The target is a DUF2188 domain-containing protein from Mycobacteriaceae.

Target sequence: MTAKWDVVVVAPFEQGIERPSDEDLQSTTIDGADEADARQMYAEKLQAAGVQRHTAVQLRCDGRIIEQWPG

Starting antibody Fv, with heavy (H:) and light (L:) chains each numbered sequentially: VH: EVQLQQSGAELVKPGASVKISCKASGYTFTSYSMNWVKQSRGKSLEWIGYIYPDSGYTNYNQRFKGKATLTVDKSSSTAYIQLNSLTSEDSAVYYCARGAYKRTGLMDYWGQGTSVTVSS VL: DIVMTQTTSSLSASLGDRVTISCRASQDIGDVVNWYQQKPDGTVKLLLYYTDRLQSGVPSRFSGSGSGTDYSLTISNLEPEDIATYYCQQDFPPPTTFGGGTKLEIK

Modelled complex:
């Protein structure tokens, strides 16, 4: 069995929420084909999230967090 | 304590290759990416690439593809950079730098640097 | 590649002074800026990350600020040990890039 790589994006449900509570957040998981694909997706999502302090991005392998932002 | 101990200075002729080691201690080697950084005399720092030791995954700055090869030996907790086809432009100090836990590009501990001098 | 520009290449200041070192990115980098200190002997140390977060063990007289394309490092109450070159770094998708450095001399 090959390792499963994915990217998780945690972001507000509604644009313009400046200080969201936990109930205002949503989580989206995007499966990578392999480690290289997932790491590229992580970089792309991090760039998109970089101006929003309420967004978090995780790179995972078999459910374990390998990279995350903010740390 | 976290320590990154690099191999000693190299004086080499053009066209040769060198391999620089970076021995890590004081932490779980496979859980942290290792970056390599070049500093030419009087110039800024240039990122070469990183290796994630657990998987062997490497990511290179395009400027260094073909010039640098990153490897690890997990059993000795040692990272390596090999520089090929050396020219005077490769003369620099080379650093290994550990990526912070789960943040590869954040270089929280640095080796002491290895000077490479390429001269005819 | 994202270009990080430190327009001041060298600064001279007195002990106890406050100095500010500037860094500008060629595009918005979402506050993902780190700062490093390189001592004259070549030793490199992380000072600040993500614009304004202080690395463990770094004196509180170091602070950071900025957003978008404009970032700065402030050192208050300068000490003799602060003689060094200071580099900013954008820590976004590869390749990560560094500023040209600002050399601080105390006189």
């Amino acid at each position: 069995m090959t390792a499963k790589w994915d990217v998780v994006v945690v972001a507000p449900f509604e644009q313009g929420i400046e200080r969201p509570s936990d109930e205002d957040l949503q989580s989206t998981t995007i499966d990578g084909a392999d480690e290289a694909d997932a790491r590229q997706m992580y970089a792309e999502k991090l760039q998109a999230a970089g101006v929003q302090r309420h967004t978090a991005v995780q790179l995972r392998c078999d459910g374990r967090i390998i990279e995350q932002w903010p740390g | 304590e976290v320590q990154l101990q690099q191999s000693g200075a190299e004086l080499v002729k053009p066209g040769a290759s060198v391999k620089i080691s970076c021995k890590a201690s004081g932490y779980t080697f496979t859980s942290y990416s290792m970056n390599w950084v070049k500093q030419s005399r009087g110039k800024s720092l240039e990122w070469i690439g990183y290796i994630y030791p657990d998987s062997g995954y490497t990511n290179y700055n395009q400027r260094f593809k073909g010039k640098a090869t990153l490897t690890v030996d997990k059993s000795s907790s040692t990272a390596y950079i090999q520089l090929n086809s050396l020219t005077s432009e490769d003369s620099a100090v080379y650093y290994c730098a550990r990526g912070a836990y789960k943040r590869t590009g954040l270089m929280d501990y640095w080796g002491q640097g290895t000077s490479v001098t390429v001269s005819s | 590649d994202i270009v990080m520009t430190q327009t001041t290449s060298s600064l001279s200041a007195s002990l106890g002074d406050r100095v500010t070192i500037s860094c500008r990115a060629s595009q918005d980098i979402g506050d993902v800026v780190n700062w490093y200190q390189q001592k004259p002997d070549g030793t490199v140390k992380l000072l600040l990350y993500y614009t304004d977060r202080l690395q463990s063990g770094v004196p509180s007289r170091f602070s950071g600020s900025g957003s978008g394309t404009d970032y700065s490092l402030t050192i208050s109450n300068l000490e003799p040990e602060d003689i060094a070159t200071y580099y900013c770094q954008q820590d976004f998708p590869p390749p990560t890039t560094f500023g040209g450095g600002t050399k601080l001399e105390i006189k």

All structures and binding outcomes here are computed predictions, not laboratory measurements.

## Mutant 1

L:Val32 rests against target Trp69, while L:Asp52 makes no lasting target contact. What do L:V32A and L:D52S do together?

Prediction: The mutant ranks higher and becomes the incumbent. L:Ala32 only grazes Trp69, L:Ser52 stays free of the target, and H:Arg103 now packs against Trp69. The smaller alanine may let the loops settle differently, but neither mutation is tested alone.

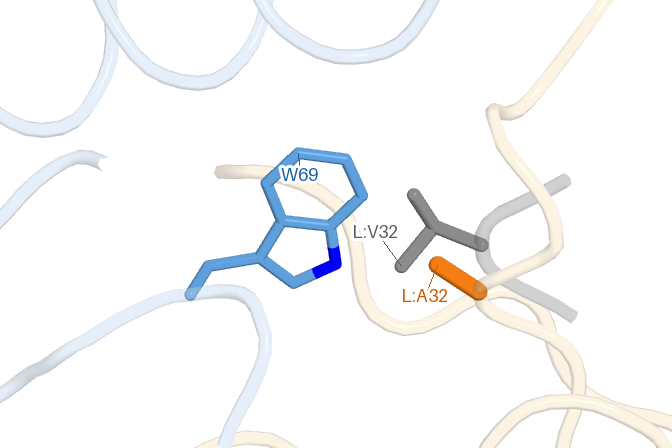
L:V32A beside target Trp69, with the old side chain gray, the new one orange and the target blue. Throughout, dashed lines are the polar contacts of just the one model drawn; the text follows the consensus of the predictions, so the two can differ.

## Mutant 2

H:Tyr57 lies against target Glu35, Ala36 and Arg39. How does H:Y57Q fare?

Prediction: It is a far poorer predicted binder. No reliable bound structure emerges, but glutamine probably cannot replace the ring's broad packing surface.

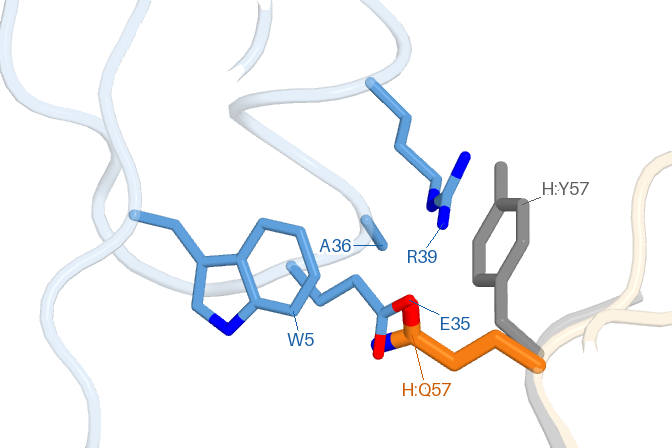
H:Y57Q laid onto the incumbent's pose, near target Glu35, Ala36 and Arg39.

## Mutant 3

H:Tyr57 covers target Glu35, Ala36 and Arg39, H:Thr104 hydrogen-bonds to target Glu67, and L:Asp31 brushes target Arg53. What follows from H:Y57F, H:T104L and L:D31S?

Prediction: The set is predicted to destabilize the complex greatly, leaving its geometry uncertain. Losing threonine's hydrogen-bonding hydroxyl is one possible cause.

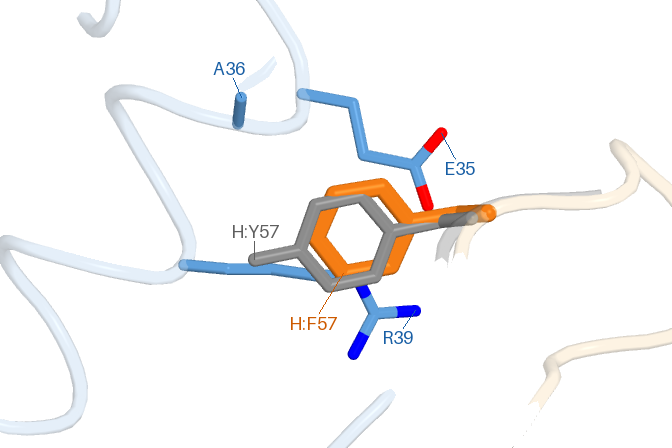
H:Y57F laid onto the incumbent's pose, near target Glu35, Ala36 and Arg39.

## Mutant 4

H:Tyr101 has no consistent contact with the target. Does H:Y101E matter?

Prediction: It is predicted to be harmless but no improvement, so tyrosine stays. Glutamate finds no partner either, which probably explains the tolerance.

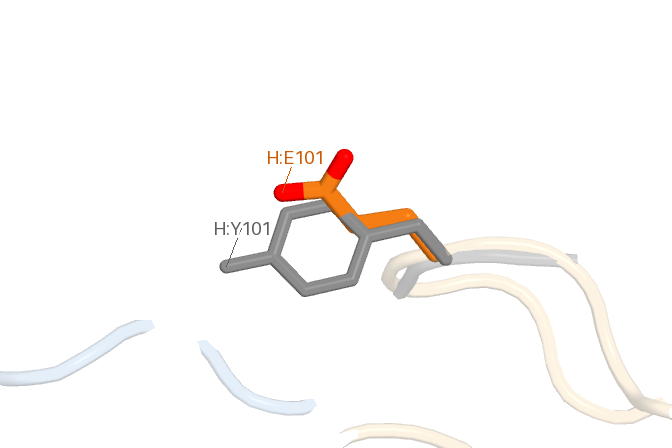
H:Y101E, with no target residue close enough to draw.

## Mutant 5

H:Thr104 hydrogen-bonds to target Glu67, and L:Pro93 sits against target Ala43 and Leu46. Where does H:T104H with L:P93Y rank?

Prediction: It ranks far lower, without a dependable pose. Either new ring might crowd a site that suits a compact residue.

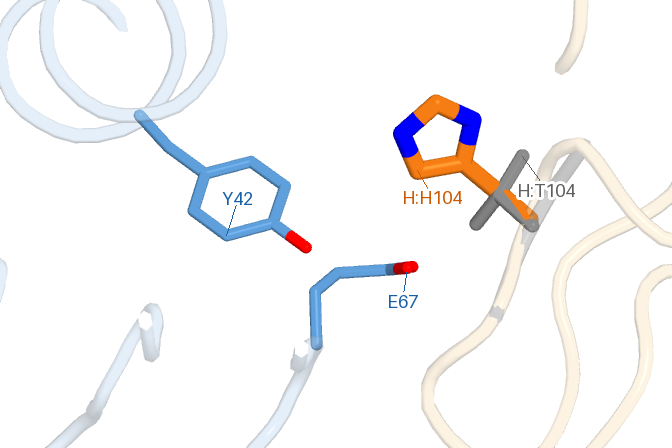
H:T104H overlaid on the incumbent's pose, with target Tyr42 and Glu67.

## Mutant 6

H:Tyr52 contacts target Arg39 and Ile66, L:Asp31 grazes target Arg53, and L:Pro93 meets target Ala43 and Leu46. What is the effect of H:Y52E, L:D31P and L:P93R?

Prediction: Together they are predicted to be very harmful. The new contacts are uncertain, but putting charges at packing positions could be costly, as could restricting a loop with proline.

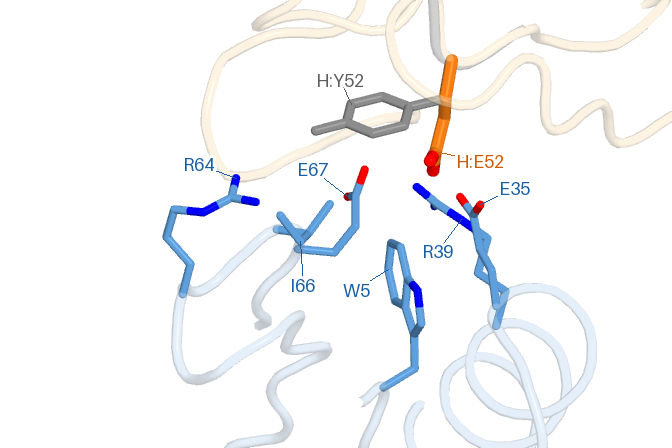
H:Y52E overlaid on the incumbent's pose, near target Glu35, Arg39, Ile66 and Glu67.

## Mutant 7

H:Thr104 hydrogen-bonds to target Glu67 through both backbone and side chain. What does H:T104D do?

Prediction: This mutation alone gives a much poorer predicted binder. The pose is unreliable, but aspartate likely replaces a hydrogen-bond donor with a charge that repels Glu67.

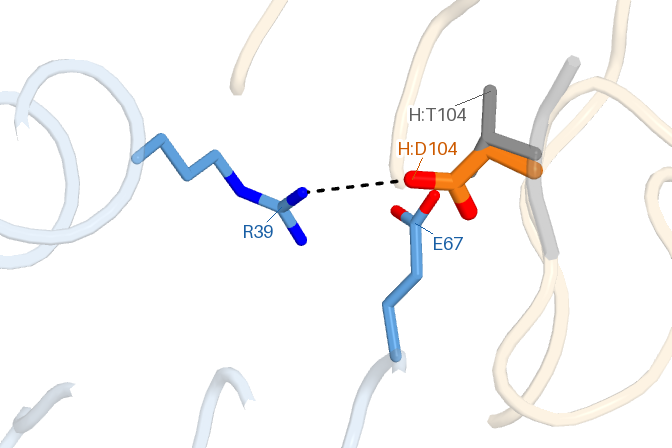
H:T104D with target Arg39 and Glu67.

## Mutant 8

L:Asp28 leans on target Val51. How does the longer side chain of L:D28E compare?

Prediction: It ranks about the same and is not kept. L:Glu28 only brushes Val51, while L:Phe92 gains packing against target Gln47. These shifts may offset each other or simply matter little.

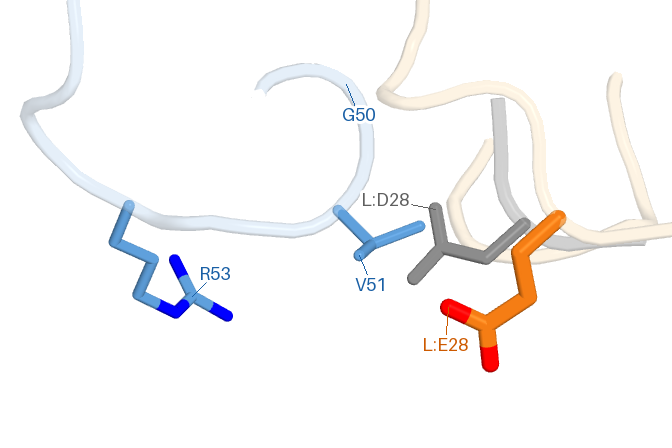
L:D28E with target Gly50, Val51 and Arg53.

## Mutant 9

L:Pro93 nestles against target Ala43 and Leu46. What happens with L:P93M alone?

Prediction: It is predicted to destabilize the complex severely, and no clear pose results. Proline's compact, rigid ring may shape this loop against the target helix, consistent with the earlier tyrosine and arginine mutants.

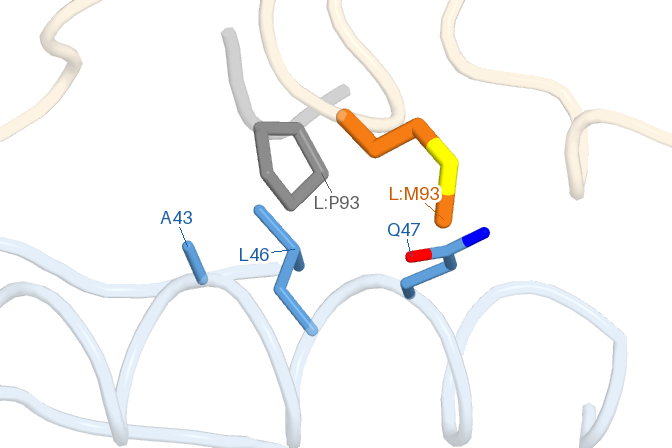
L:P93M placed on the incumbent's pose, with target Ala43, Leu46 and Gln47.

## Mutant 10

H:Tyr50 hydrogen-bonds to target Arg39. H:Lys102 lies along target Ile65 to Gln68, pairing backbones with Gln68, and L:Gly30 skims target Gly50, Arg53 and Trp69. How do H:Y50R, H:K102I and L:G30N fare?

Prediction: The mutant ranks far below the incumbent and cannot be placed reliably. Repulsion between H:Arg50 and target Arg39 is plausible, though the other mutations may contribute.

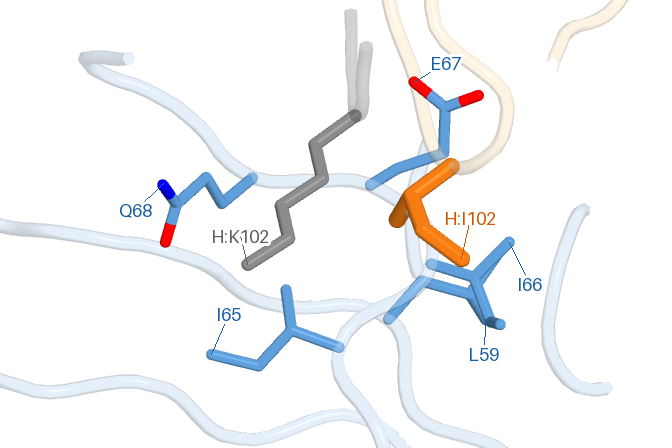
H:K102I placed on the incumbent's pose, with target Ile65 to Gln68.

## Mutant 11

H:Tyr50 and H:Ser55 hydrogen-bond to target Arg39 and Glu35, respectively, and L:Phe92 covers target Gly50. What comes of H:Y50F, H:S55D and L:F92Y?

Prediction: The result is a far poorer predicted binder of uncertain geometry. Possible causes include losing the hydroxyl that engages Arg39, placing an acid beside Glu35, and burying a new hydroxyl against the helix.

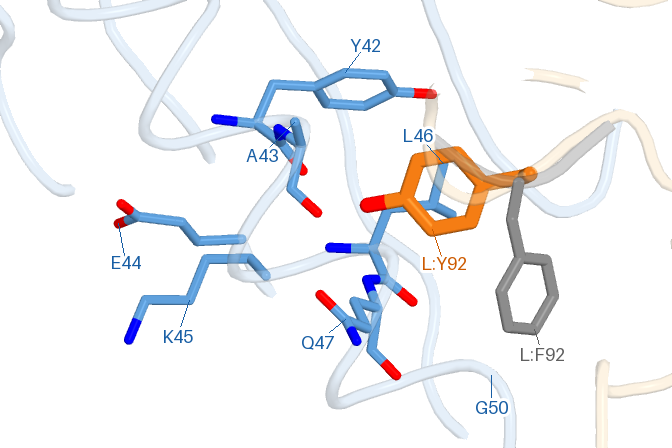
L:F92Y laid onto the incumbent's pose, near target Leu46, Gln47 and Gly50.

## Mutant 12

H:Tyr50 hydrogen-bonds to target Arg39, H:Tyr52 contacts target Arg39 and Ile66, and L:Gly30 skims target Gly50, Arg53 and Trp69. What do H:Y50D, H:Y52D and L:G30L do?

Prediction: They are predicted to be strongly harmful, with no trustworthy pose. Trading aromatic rings for acids probably sacrifices packing and may repel target Glu35 and Glu67.

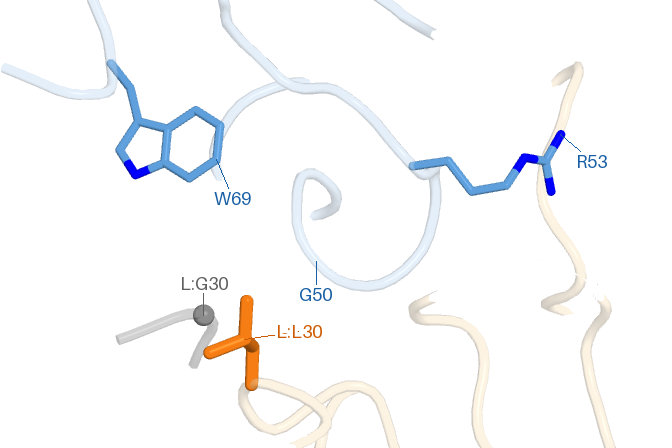
L:G30L with target Gly50, Arg53 and Trp69.

## Mutant 13

L:Asp28 touches target Val51, L:Tyr50 rests on target Trp69 and Pro70, and L:Pro93 meets target Ala43 and Leu46. Where do L:D28Y, L:Y50R and L:P93L leave the design?

Prediction: It ranks much lower, and its contacts are unresolved. Losing the proline might be enough, given the result of L:P93M alone.

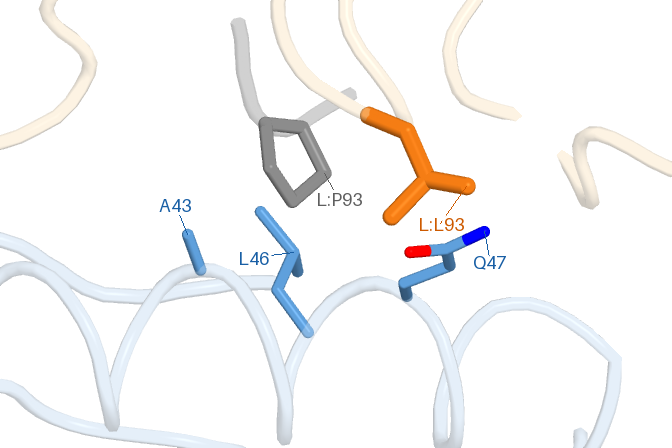
L:P93L overlaid on the incumbent's pose, with target Ala43, Leu46 and Gln47.

## Mutant 14

L:Gly30 lightly touches target Gly50, Arg53 and Trp69, while H:Gly99 and framework residue L:Tyr49 make no lasting contact. What follows from H:G99M, L:G30Y and L:Y49W?

Prediction: This is a better predicted binder and the new incumbent. H:Met99 packs against target Glu67, L:Tyr30 covers target Gly50 and Val51, and L:Trp49 grazes target Pro70 and Gly71. H:Tyr50 gains packing and a hydrogen bond with Glu67, and the H:Tyr101 backbone bonds to target Gln68.

In exchange, H:Tyr57 loses its packing against target Ala36, H:Lys102 its packing against Gln68, and H:Thr104 its backbone bond to Glu67. Filling space left by the glycines may outweigh these losses, though no single mutation can be credited.

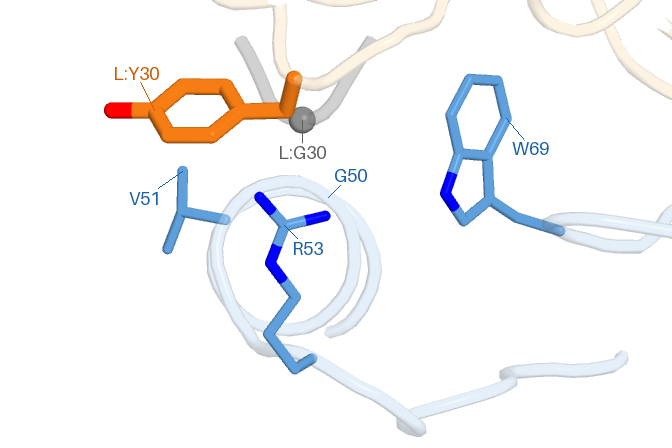
L:G30Y with target Gly50, Val51, Arg53 and Trp69.

## Mutant 15

H:Arg103 lies against target Trp69 and Pro70 and hydrogen-bonds to the Pro70 backbone. How does H:R103K compare?

Prediction: It ranks lower, so arginine stays. Lysine keeps the packing and reaches target Gly71, against which L:Trp49 now also packs, but the hydrogen bond disappears. Arginine's guanidinium group seems to supply more than positive charge.

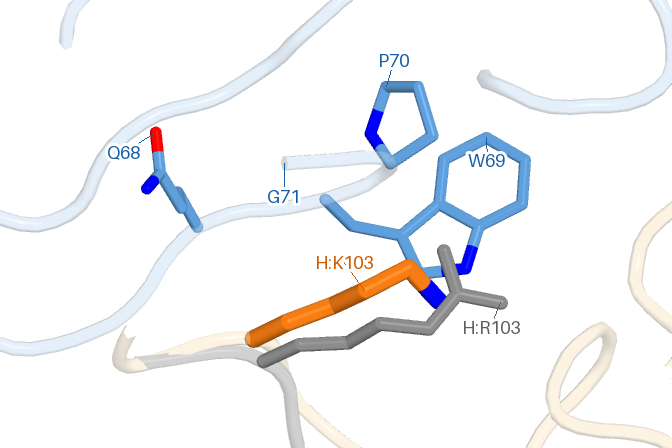
H:R103K with target Gln68, Trp69, Pro70 and Gly71.

## Mutant 16

L:Asp91 sits against target Trp69. What is the effect of L:D91N?

Prediction: It is predicted to stabilize the complex and is kept. L:Asn91 hydrogen-bonds to the backbone of target Gly71. H:Arg103 shifts its packing from Trp69 to target Gln68 and Gly71, and L:Trp49 settles against Gly71. H:Lys102 stops packing against target Ile65, and L:Arg53 loses its bond to the Gly71 backbone. The neutral amide probably helps by donating a hydrogen bond that aspartate cannot.

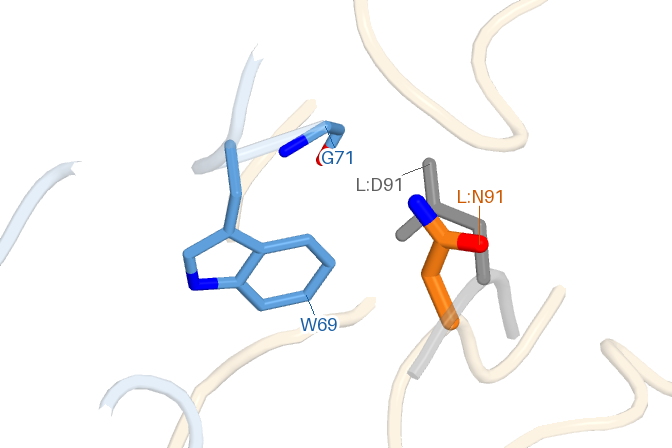
L:D91N with target Trp69 and Gly71.

## What the target wants

The best design is mutant 16, which ranks far above the start and has a confidently predicted interface. It carries H:G99M, L:G30Y, L:V32A, L:Y49W, L:D52S and L:D91N.

Final sequence: VH: EVQLQQSGAELVKPGASVKISCKASGYTFTSYSMNWVKQSRGKSLEWIGYIYPDSGYTNYNQRFKGKATLTVDKSSSTAYIQLNSLTSEDSAVYYCARMAYKRTGLMDYWGQGTSVTVSS VL: DIVMTQTTSSLSASLGDRVTISCRASQDIYDAVNWYQQKPDGTVKLLLWYTSRLQSGVPSRFSGSGSGTDYSLTISNLEPEDIATYYCQQNFPPPTTFGGGTKLEIK

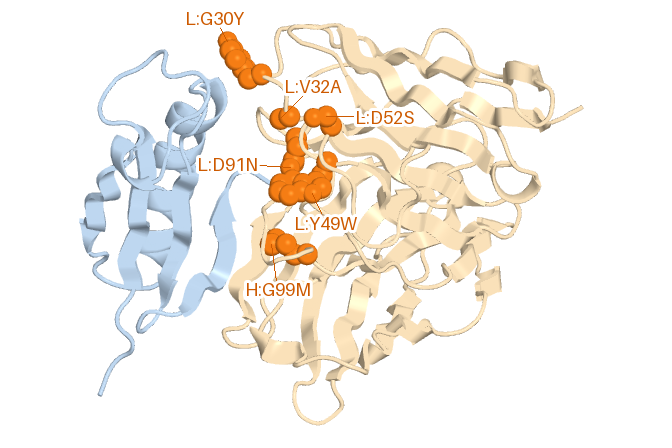
The final complex, with the target pale blue, the binder pale orange and the mutated side chains as orange spheres.

Along the target's Ile65 to Trp69 strand and the tail beyond it, the predictions favor well-placed hydrogen bonds. The backbones of H:Tyr101, H:Lys102 and H:Thr104 engage target Gln68. Side chains add a small hydroxyl at H:Thr104 for target Tyr42 and Glu67, a guanidinium at H:Arg103 for target Pro70, and an amide at L:Asn91 for target Gly71.

Around the helices, they favor rings: H:Tyr57 against target Arg39, and a compact L:Pro93. H:Tyr50, H:Tyr52, H:Ser55 and L:Phe92 also carry the modelled interface, although they are only ever changed in combination. The same caution applies to the added bulk of H:Met99, L:Tyr30 and L:Trp49 and to the small L:Ala32.

The predictions argue against an acid beside target Glu67, a larger residue in place of L:Pro93, glutamine in place of H:Tyr57, and lysine as a stand-in for H:Arg103.